Side-chain replacements in a nanobody designed against a DUF4406 domain-containing protein

The target was a DUF4406 domain-containing protein from Schaalia: MTKKVYISGPMTGRPDKNIDEFNKAEDLLLKAGYWVLNPTSNGLADTAPWEDHMRADLRMLSVADALAFLPDWEKSRGARLEIEVAHALNIPTRPVSDYVMGTSA

The starting nanobody (VHH), numbered sequentially along its chain, was: QLQLVESGGGLVQAGGSLRLSCTASGSVKYMGWFRQGPGKEREFVASIIVSSGKPYYVDSVKGRFTISRDNAKNTLYLQMNSLKSEDTAVYYCAALRRRGFLYSLHWGKGTRVTVSS

Here is the predicted structure of the unmutated complex.
């Protein structure tokens, strides 16, 4: 079955390159045949409060079949929270590279 | 309710070509084609990001199949060239729709492609 994959990773306090990392992960996952839930396009202005972003992103995560995490996720409060929620909901969590290999079946 | 209507399937000889179409009744974020061969699981064939037109393909069809979209008609196409017997399958159109924070995955009913030798 086709799976929806949520991308988790650091955004706050990073230069503009971290949006590039989310978009690179999206490209790789789409090439591997997944659908992608990308929080950089959650529909909120960049200036919206962190809590509003987190609410929107958790809604995306709640309909995901899996979570793919970017490097340095441990340093991000939001990513750590998302991964804890994913574990509590039995949503599989793996690094993006595991999905791109597509052969870990 | 989003509807996906496929057409263009049929019987074709190996080495031949077919063009599949899929019309969506509303706006979508991604569209794509999946297929299910006899006794096999449904597999990814090709997809497209609607906003940019950027395409993605499974390796086994790269260079033979071309995905494209007519934005004005909200219609997805799959041009299938150099068809092989292993391409025999029911081909399903799929789309991911976003409405605010709500995401939904939609499937067409499928169109059968049979490649004979």

All structures and effects described here were computed predictions, and none was confirmed by experiment.

The first step was Y30I. The binder's Y30 lay against target residues L30, W35 and V36 and formed hydrogen bonds to the target's E26 and to the backbone of V36. The replacement was predicted to impair binding severely, so the starting design remained the parent, the best design so far and the basis for the next step. The variant could not be placed reliably on the target. Isoleucine is hydrophobic but has neither the reach of the ring nor its hydroxyl, and either loss could have been responsible.

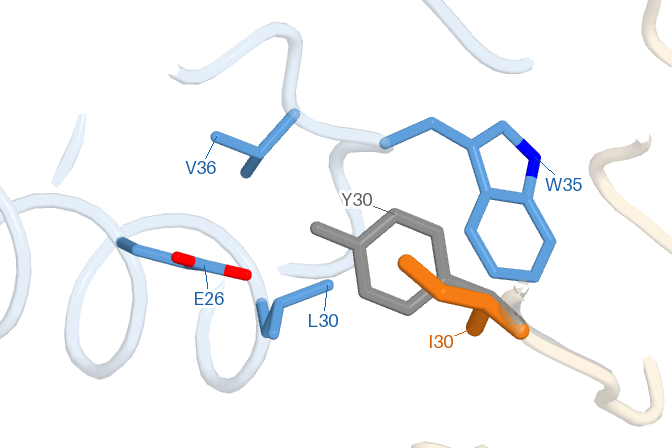
Y30I is overlaid on the parent's pose, with the old side chain in gray, the new one in orange and target residues E26, L30, W35 and V36 in blue. Throughout, dashed lines are the polar contacts of just the one model drawn; the text follows the consensus of the predictions, so the two can differ.

Step 2, I49T, changed a binder isoleucine that touched the target's L30. Predicted binding was far weaker, and the parent was kept. No dependable model of the complex emerged. Threonine shares the branched shape of isoleucine but is smaller and polar, which probably made it a poor partner for a leucine.

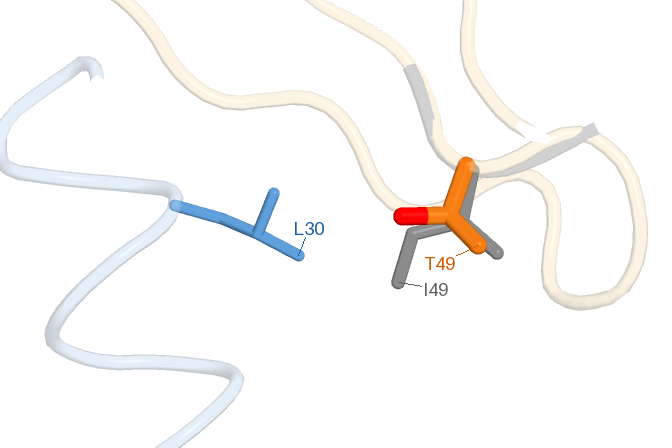
I49T is superimposed on the parent's pose beside target residue L30.

In step 3, F101L replaced a binder ring that rested on the target's A56 and R59. Predicted binding was essentially unchanged, and the replacement was not carried forward. Leucine still reached A56 but not R59. Elsewhere, the binder's R98 lost its contacts with the target's N42, and the binder's K62 no longer sat near the like-charged target K31. These changes may have been minor, or they may have offset one another.

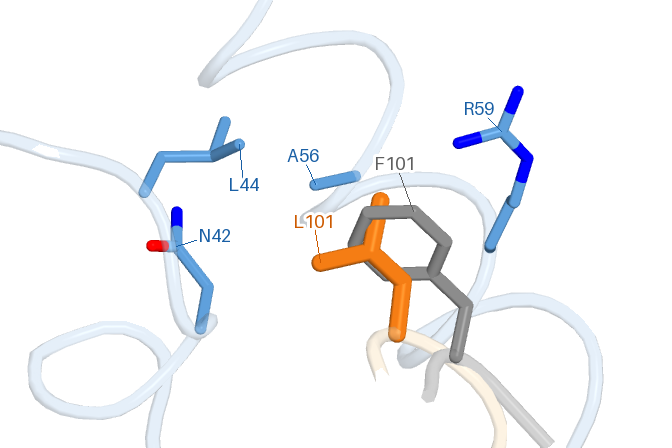
F101L is shown with target residues N42, L44, A56 and R59.

Step 4 was S52T, at a binder serine with no consistent contact to the target. It made no appreciable difference to predicted binding, and serine stayed. Threonine did not engage the target either, so its extra methyl group presumably had little to act on.

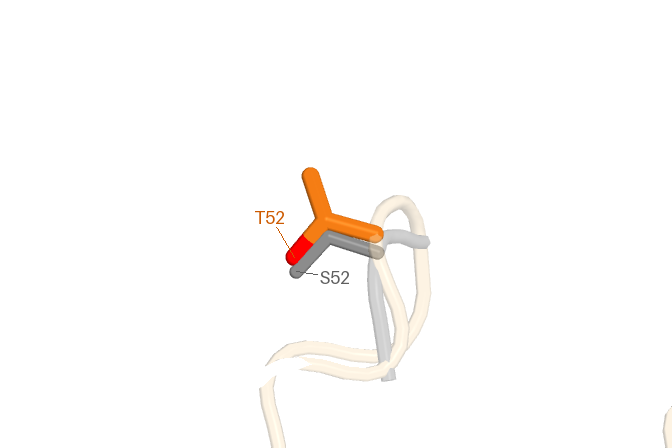
S52T is shown with no target residue near enough to draw.

Step 5, I49L, returned to the binder isoleucine beside the target's L30. This replacement was predicted to destabilize the complex greatly and was dropped. The variant's position on the target was uncertain. Leucine matches isoleucine in size and hydrophobicity but branches one carbon farther from the backbone. Together with I49T, the result suggested that the position needed both the shape and the nonpolar bulk of isoleucine.

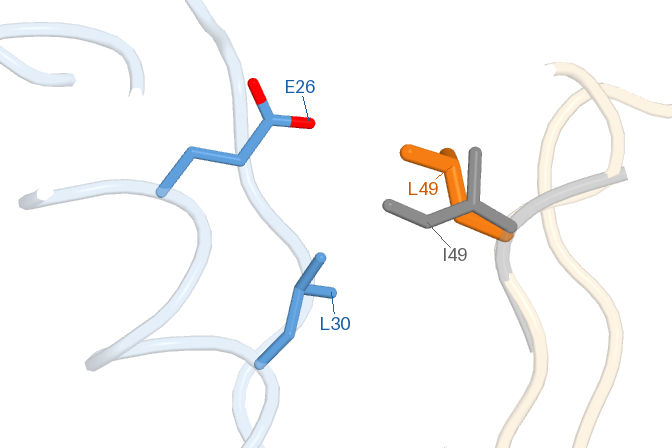
I49L is laid onto the parent's pose with target residues E26 and L30.

Step 6 introduced K29H, where the binder's lysine only grazed the target's V36 and S41. Predicted binding became much weaker, so lysine was retained. The histidine variant had no well-defined bound arrangement. Such slight contacts did not explain so large an effect, although a change here might have disturbed the neighboring binder residue Y30.

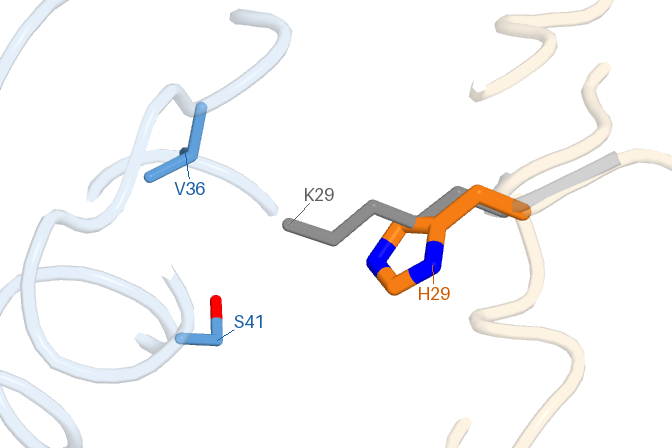
K29H is overlaid on the parent's pose near target residues V36 and S41.

In step 7, S47A removed the hydroxyl from a binder serine that sat against the target's W35. The change was predicted to impair binding heavily, and the parent stood. The model of the complex was too uncertain to supply new contacts. Since alanine should fit wherever serine does, the hydroxyl itself may have mattered, though it had shown no hydrogen bond to the target.

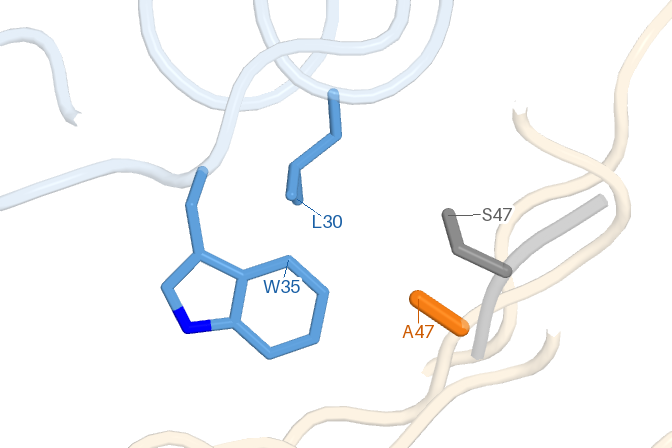
S47A is shown with target residues L30 and W35.

Step 8, K29P, put proline in place of the binder lysine that brushed the target's V36 and S41. The variant was set aside because its predicted binding was far weaker. It could not be positioned with any certainty. Proline restricts the backbone, but the chemically very different histidine had also fared badly, so the loop may have depended on something both lacked, such as the long, flexible, charged side chain of lysine.

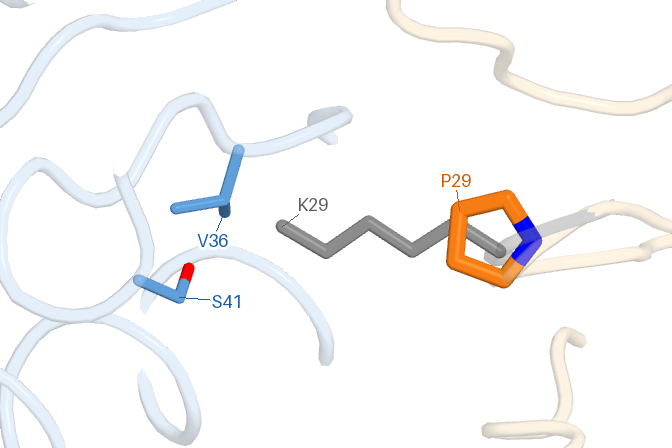
K29P is superimposed on the parent's pose with target residues V36 and S41.

Step 9, F101Y, added a hydroxyl to the binder ring lying on the target's A56 and R59. Predicted binding stayed about level, and phenylalanine was kept. Tyrosine preserved those contacts and also touched the target's L44. As with leucine, a shift in the contacts at this position had little consequence, suggesting a site tolerant of various large, mostly nonpolar groups.

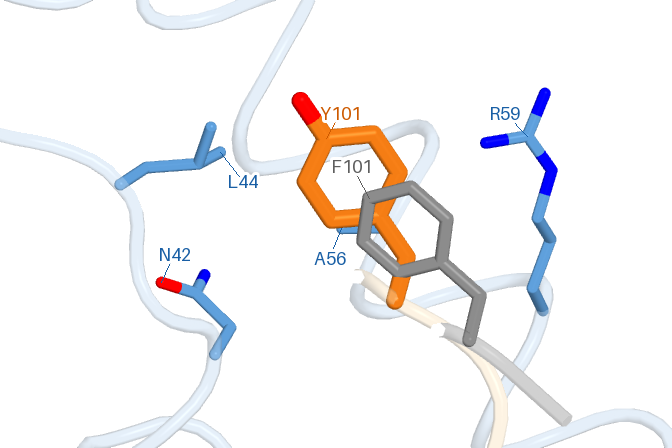
F101Y appears among target residues N42, L44, A56 and R59.

Step 10 was V28A, which shortened a binder valine that had no persistent contact with the target. The replacement was predicted to improve binding, and this variant became the parent. Alanine made no lasting contact either, so direct interactions did not account for the gain. A smaller side chain may have helped the loop carrying the binder's K29 and Y30 to settle into its bound shape.

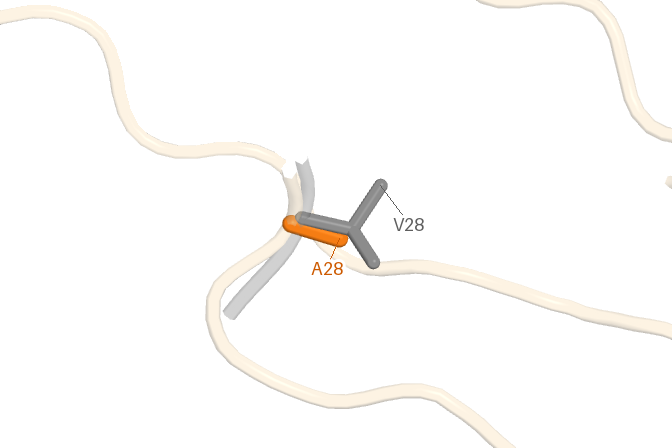
V28A is shown without target residues, none being close enough to draw.

Step 11 added R98A to the new parent. The binder's R98 had formed hydrogen bonds to the backbone of the target's S41 and N42 and leaned on N42. Predicted binding was far stronger, and V28A+R98A became the parent. Alanine itself had no regular contact with the target, but other binder residues gained some: the backbone of F101 formed a hydrogen bond with the backbone of the target's N42, F101 reached the target's M60, and A94 met the target's W35. The bulky arginine had probably kept the loop from seating closely, at a cost greater than the value of its own hydrogen bonds.

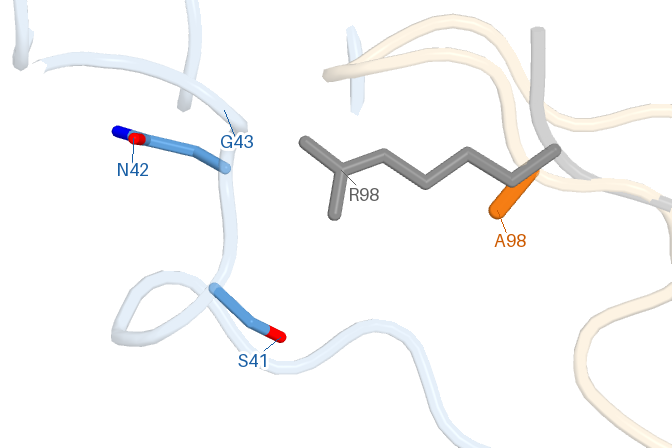
R98A is shown beside target residues S41, N42 and G43.

In step 12, S47V placed a branched, nonpolar side chain where the binder's serine touched the target's W35. It was predicted to destabilize the complex severely and was not adopted. Valine contacted the target's L30 as well as W35. The binder's K29 gained a hydrogen bond to the target's S41 and the binder's Y30 pressed against the target's E26, while the binder's L96 lost the target's K4. The added contacts may have reflected a shifted, poorer fit. Alanine and valine both lack a hydroxyl, so the simplest inference was that this site needed a small polar residue.

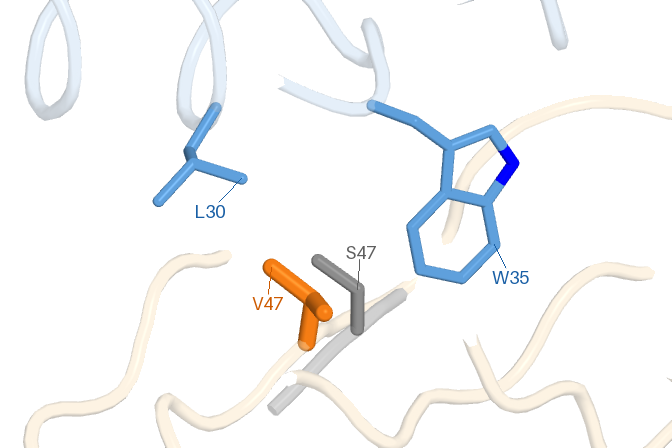
S47V is drawn with target residues L30 and W35.

Step 13 was L96S. In the parent, the binder's L96 nestled against the target's K4 and W35. Predicted binding was much weaker, and leucine stayed. No trustworthy placement was obtained for the variant. A short, polar serine was unlikely to cover the tryptophan ring and the hydrocarbon stem of the lysine as leucine could.

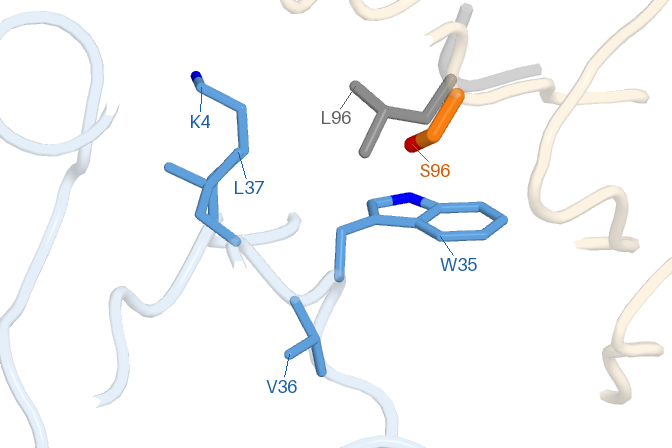
L96S is shown with target residues K4, W35, V36 and L37.

Step 14, Y30V, revisited the binder tyrosine that lay on the target's L30, W35 and V36 and hydrogen-bonded to E26 and the V36 backbone. The replacement was predicted to impair binding drastically, leaving the parent in place. As with isoleucine, the bound arrangement was unresolved. The two results implied that a branched aliphatic side chain could not stand in for tyrosine, although they did not separate the role of the ring from that of the hydroxyl.

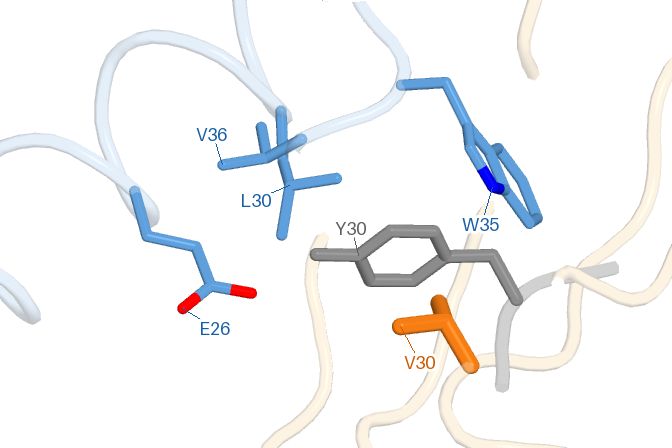
Y30V appears with target residues E26, L30, W35 and V36.

In step 15, L105V trimmed a binder leucine that bordered the target's W35. The predicted stability of the complex hardly moved, and the parent was retained. Valine kept W35 and added the target's K4. However, the contacts that the binder's A94 and F101 had gained with R98A disappeared, and the binder's K62 came near the target's K31, another positive charge. A smaller hydrophobic residue seemed adequate here, with gains and losses perhaps in balance.

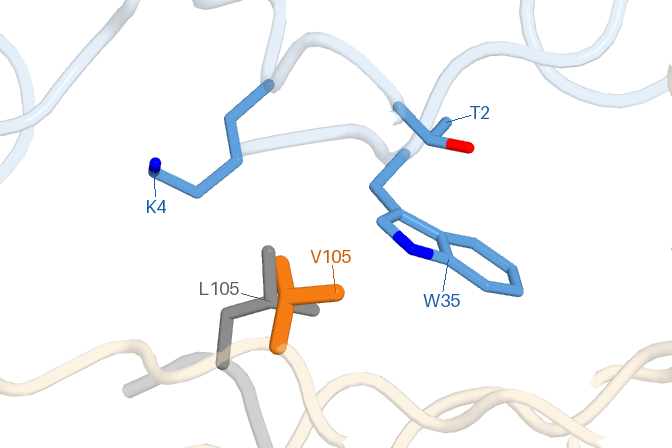
L105V is shown with target residues T2, K4 and W35.

Step 16, Y56F, took the hydroxyl from a binder tyrosine that hydrogen-bonded to the target's D27 and lay along D27, L30 and K31 on a target helix. Predicted binding was weaker, so tyrosine was kept. Phenylalanine maintained the packing but could not form the hydrogen bond. Elsewhere, the binder's S47 lost the target's W35, while the binder's K29 gained a hydrogen bond to the target's S41 and the binder's Y30 gained packing against the target's E26. The missing bond to the aspartate was the most likely cause of the decline.

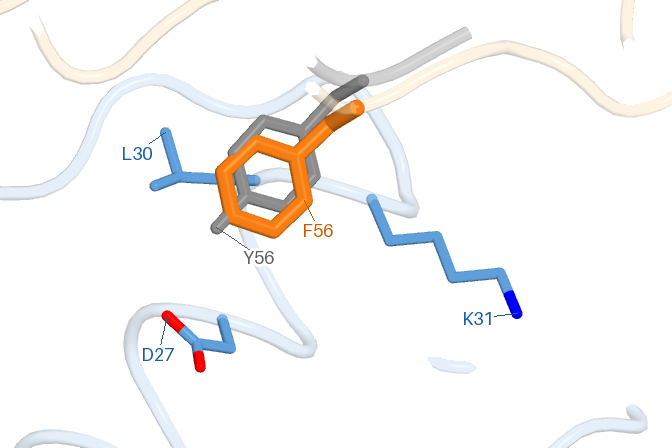
Y56F is drawn beside target residues D27, L30 and K31.

Step 17 made F101Y in the V28A+R98A parent, where the binder's F101 touched the target's A56, R59 and M60 and shared a backbone hydrogen bond with the target's N42. Predicted binding was about the same, and the replacement was not taken up. Tyrosine kept all of these interactions, rested against N42 and hydrogen-bonded to R59, and the binder's K29 gained a hydrogen bond to the backbone of the target's V36. New hydrogen bonds often just replace bonds to water, which may be why these brought no clear benefit.

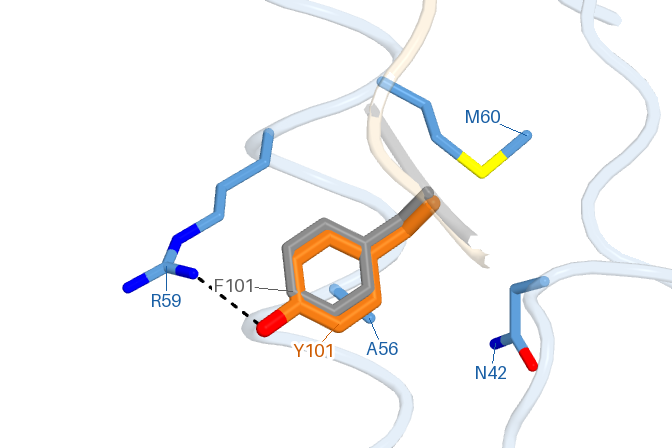
F101Y is shown with target residues N42, A56, R59 and M60.

Step 18 was K54R, at a binder lysine that formed a salt bridge with the target's D27. The exchange left predicted binding practically unaltered, and lysine remained. Arginine preserved the salt bridge but came close to the target's positively charged K31, and the binder's L96 lost contact with the target's K4. Either positive side chain appeared able to pair with the aspartate.

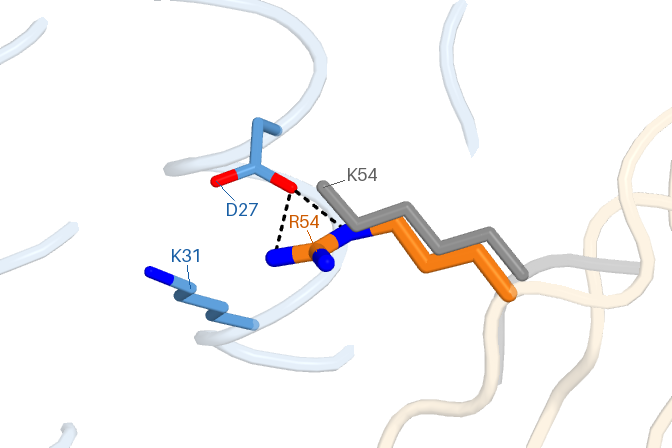
K54R appears with target residues D27 and K31.

The best design overall was V28A+R98A, which had a confidently modelled interface and far stronger predicted binding than the start: QLQLVESGGGLVQAGGSLRLSCTASGSAKYMGWFRQGPGKEREFVASIIVSSGKPYYVDSVKGRFTISRDNAKNTLYLQMNSLKSEDTAVYYCAALRARGFLYSLHWGKGTRVTVSS

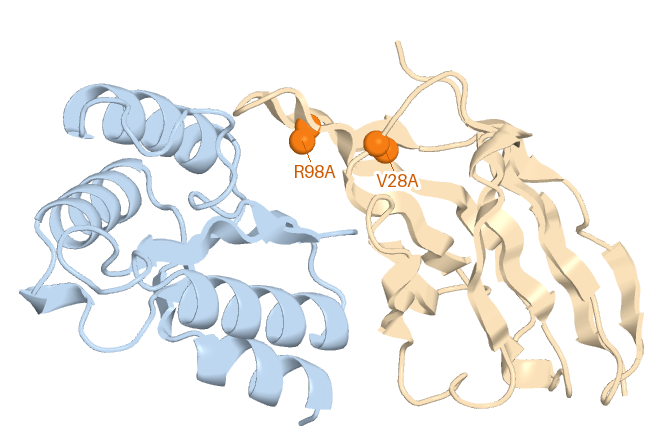
The whole final complex is shown with the target in pale blue, the binder in pale orange and the side chains changed by V28A+R98A as orange spheres.

Taken together, the predictions favored a binder that closely covered the hydrophobic patch formed by the target's L30, W35 and V36. On the binder, this meant tyrosine at 30 for both packing and hydrogen bonds, isoleucine at 49, leucine at 96 and a small polar serine at 47. The binder's F34, A94 and L105 also surrounded the tryptophan, with valine serving about equally at 105. Beside this patch, the target's D27 was best met by a tyrosine hydroxyl at binder position 56, and it paired with either lysine or arginine at 54. The surface around the target's A56 and R59 accepted phenylalanine or tyrosine at binder position 101, and also leucine in the starting design. The binder's F34, R42, F44, A94, Y103 and W107 made contacts but were never varied, so their preferences remained unknown.

The predictions also favored alanine at binder positions 28 and 98, where a small side chain probably let the neighboring residues fit better, and they favored keeping lysine at 29. They disfavored arginine at 98 despite its hydrogen bonds, isoleucine or valine at 30, histidine or proline at 29, serine at 96, threonine or even leucine at 49, and loss of the hydroxyl at 47 or 56.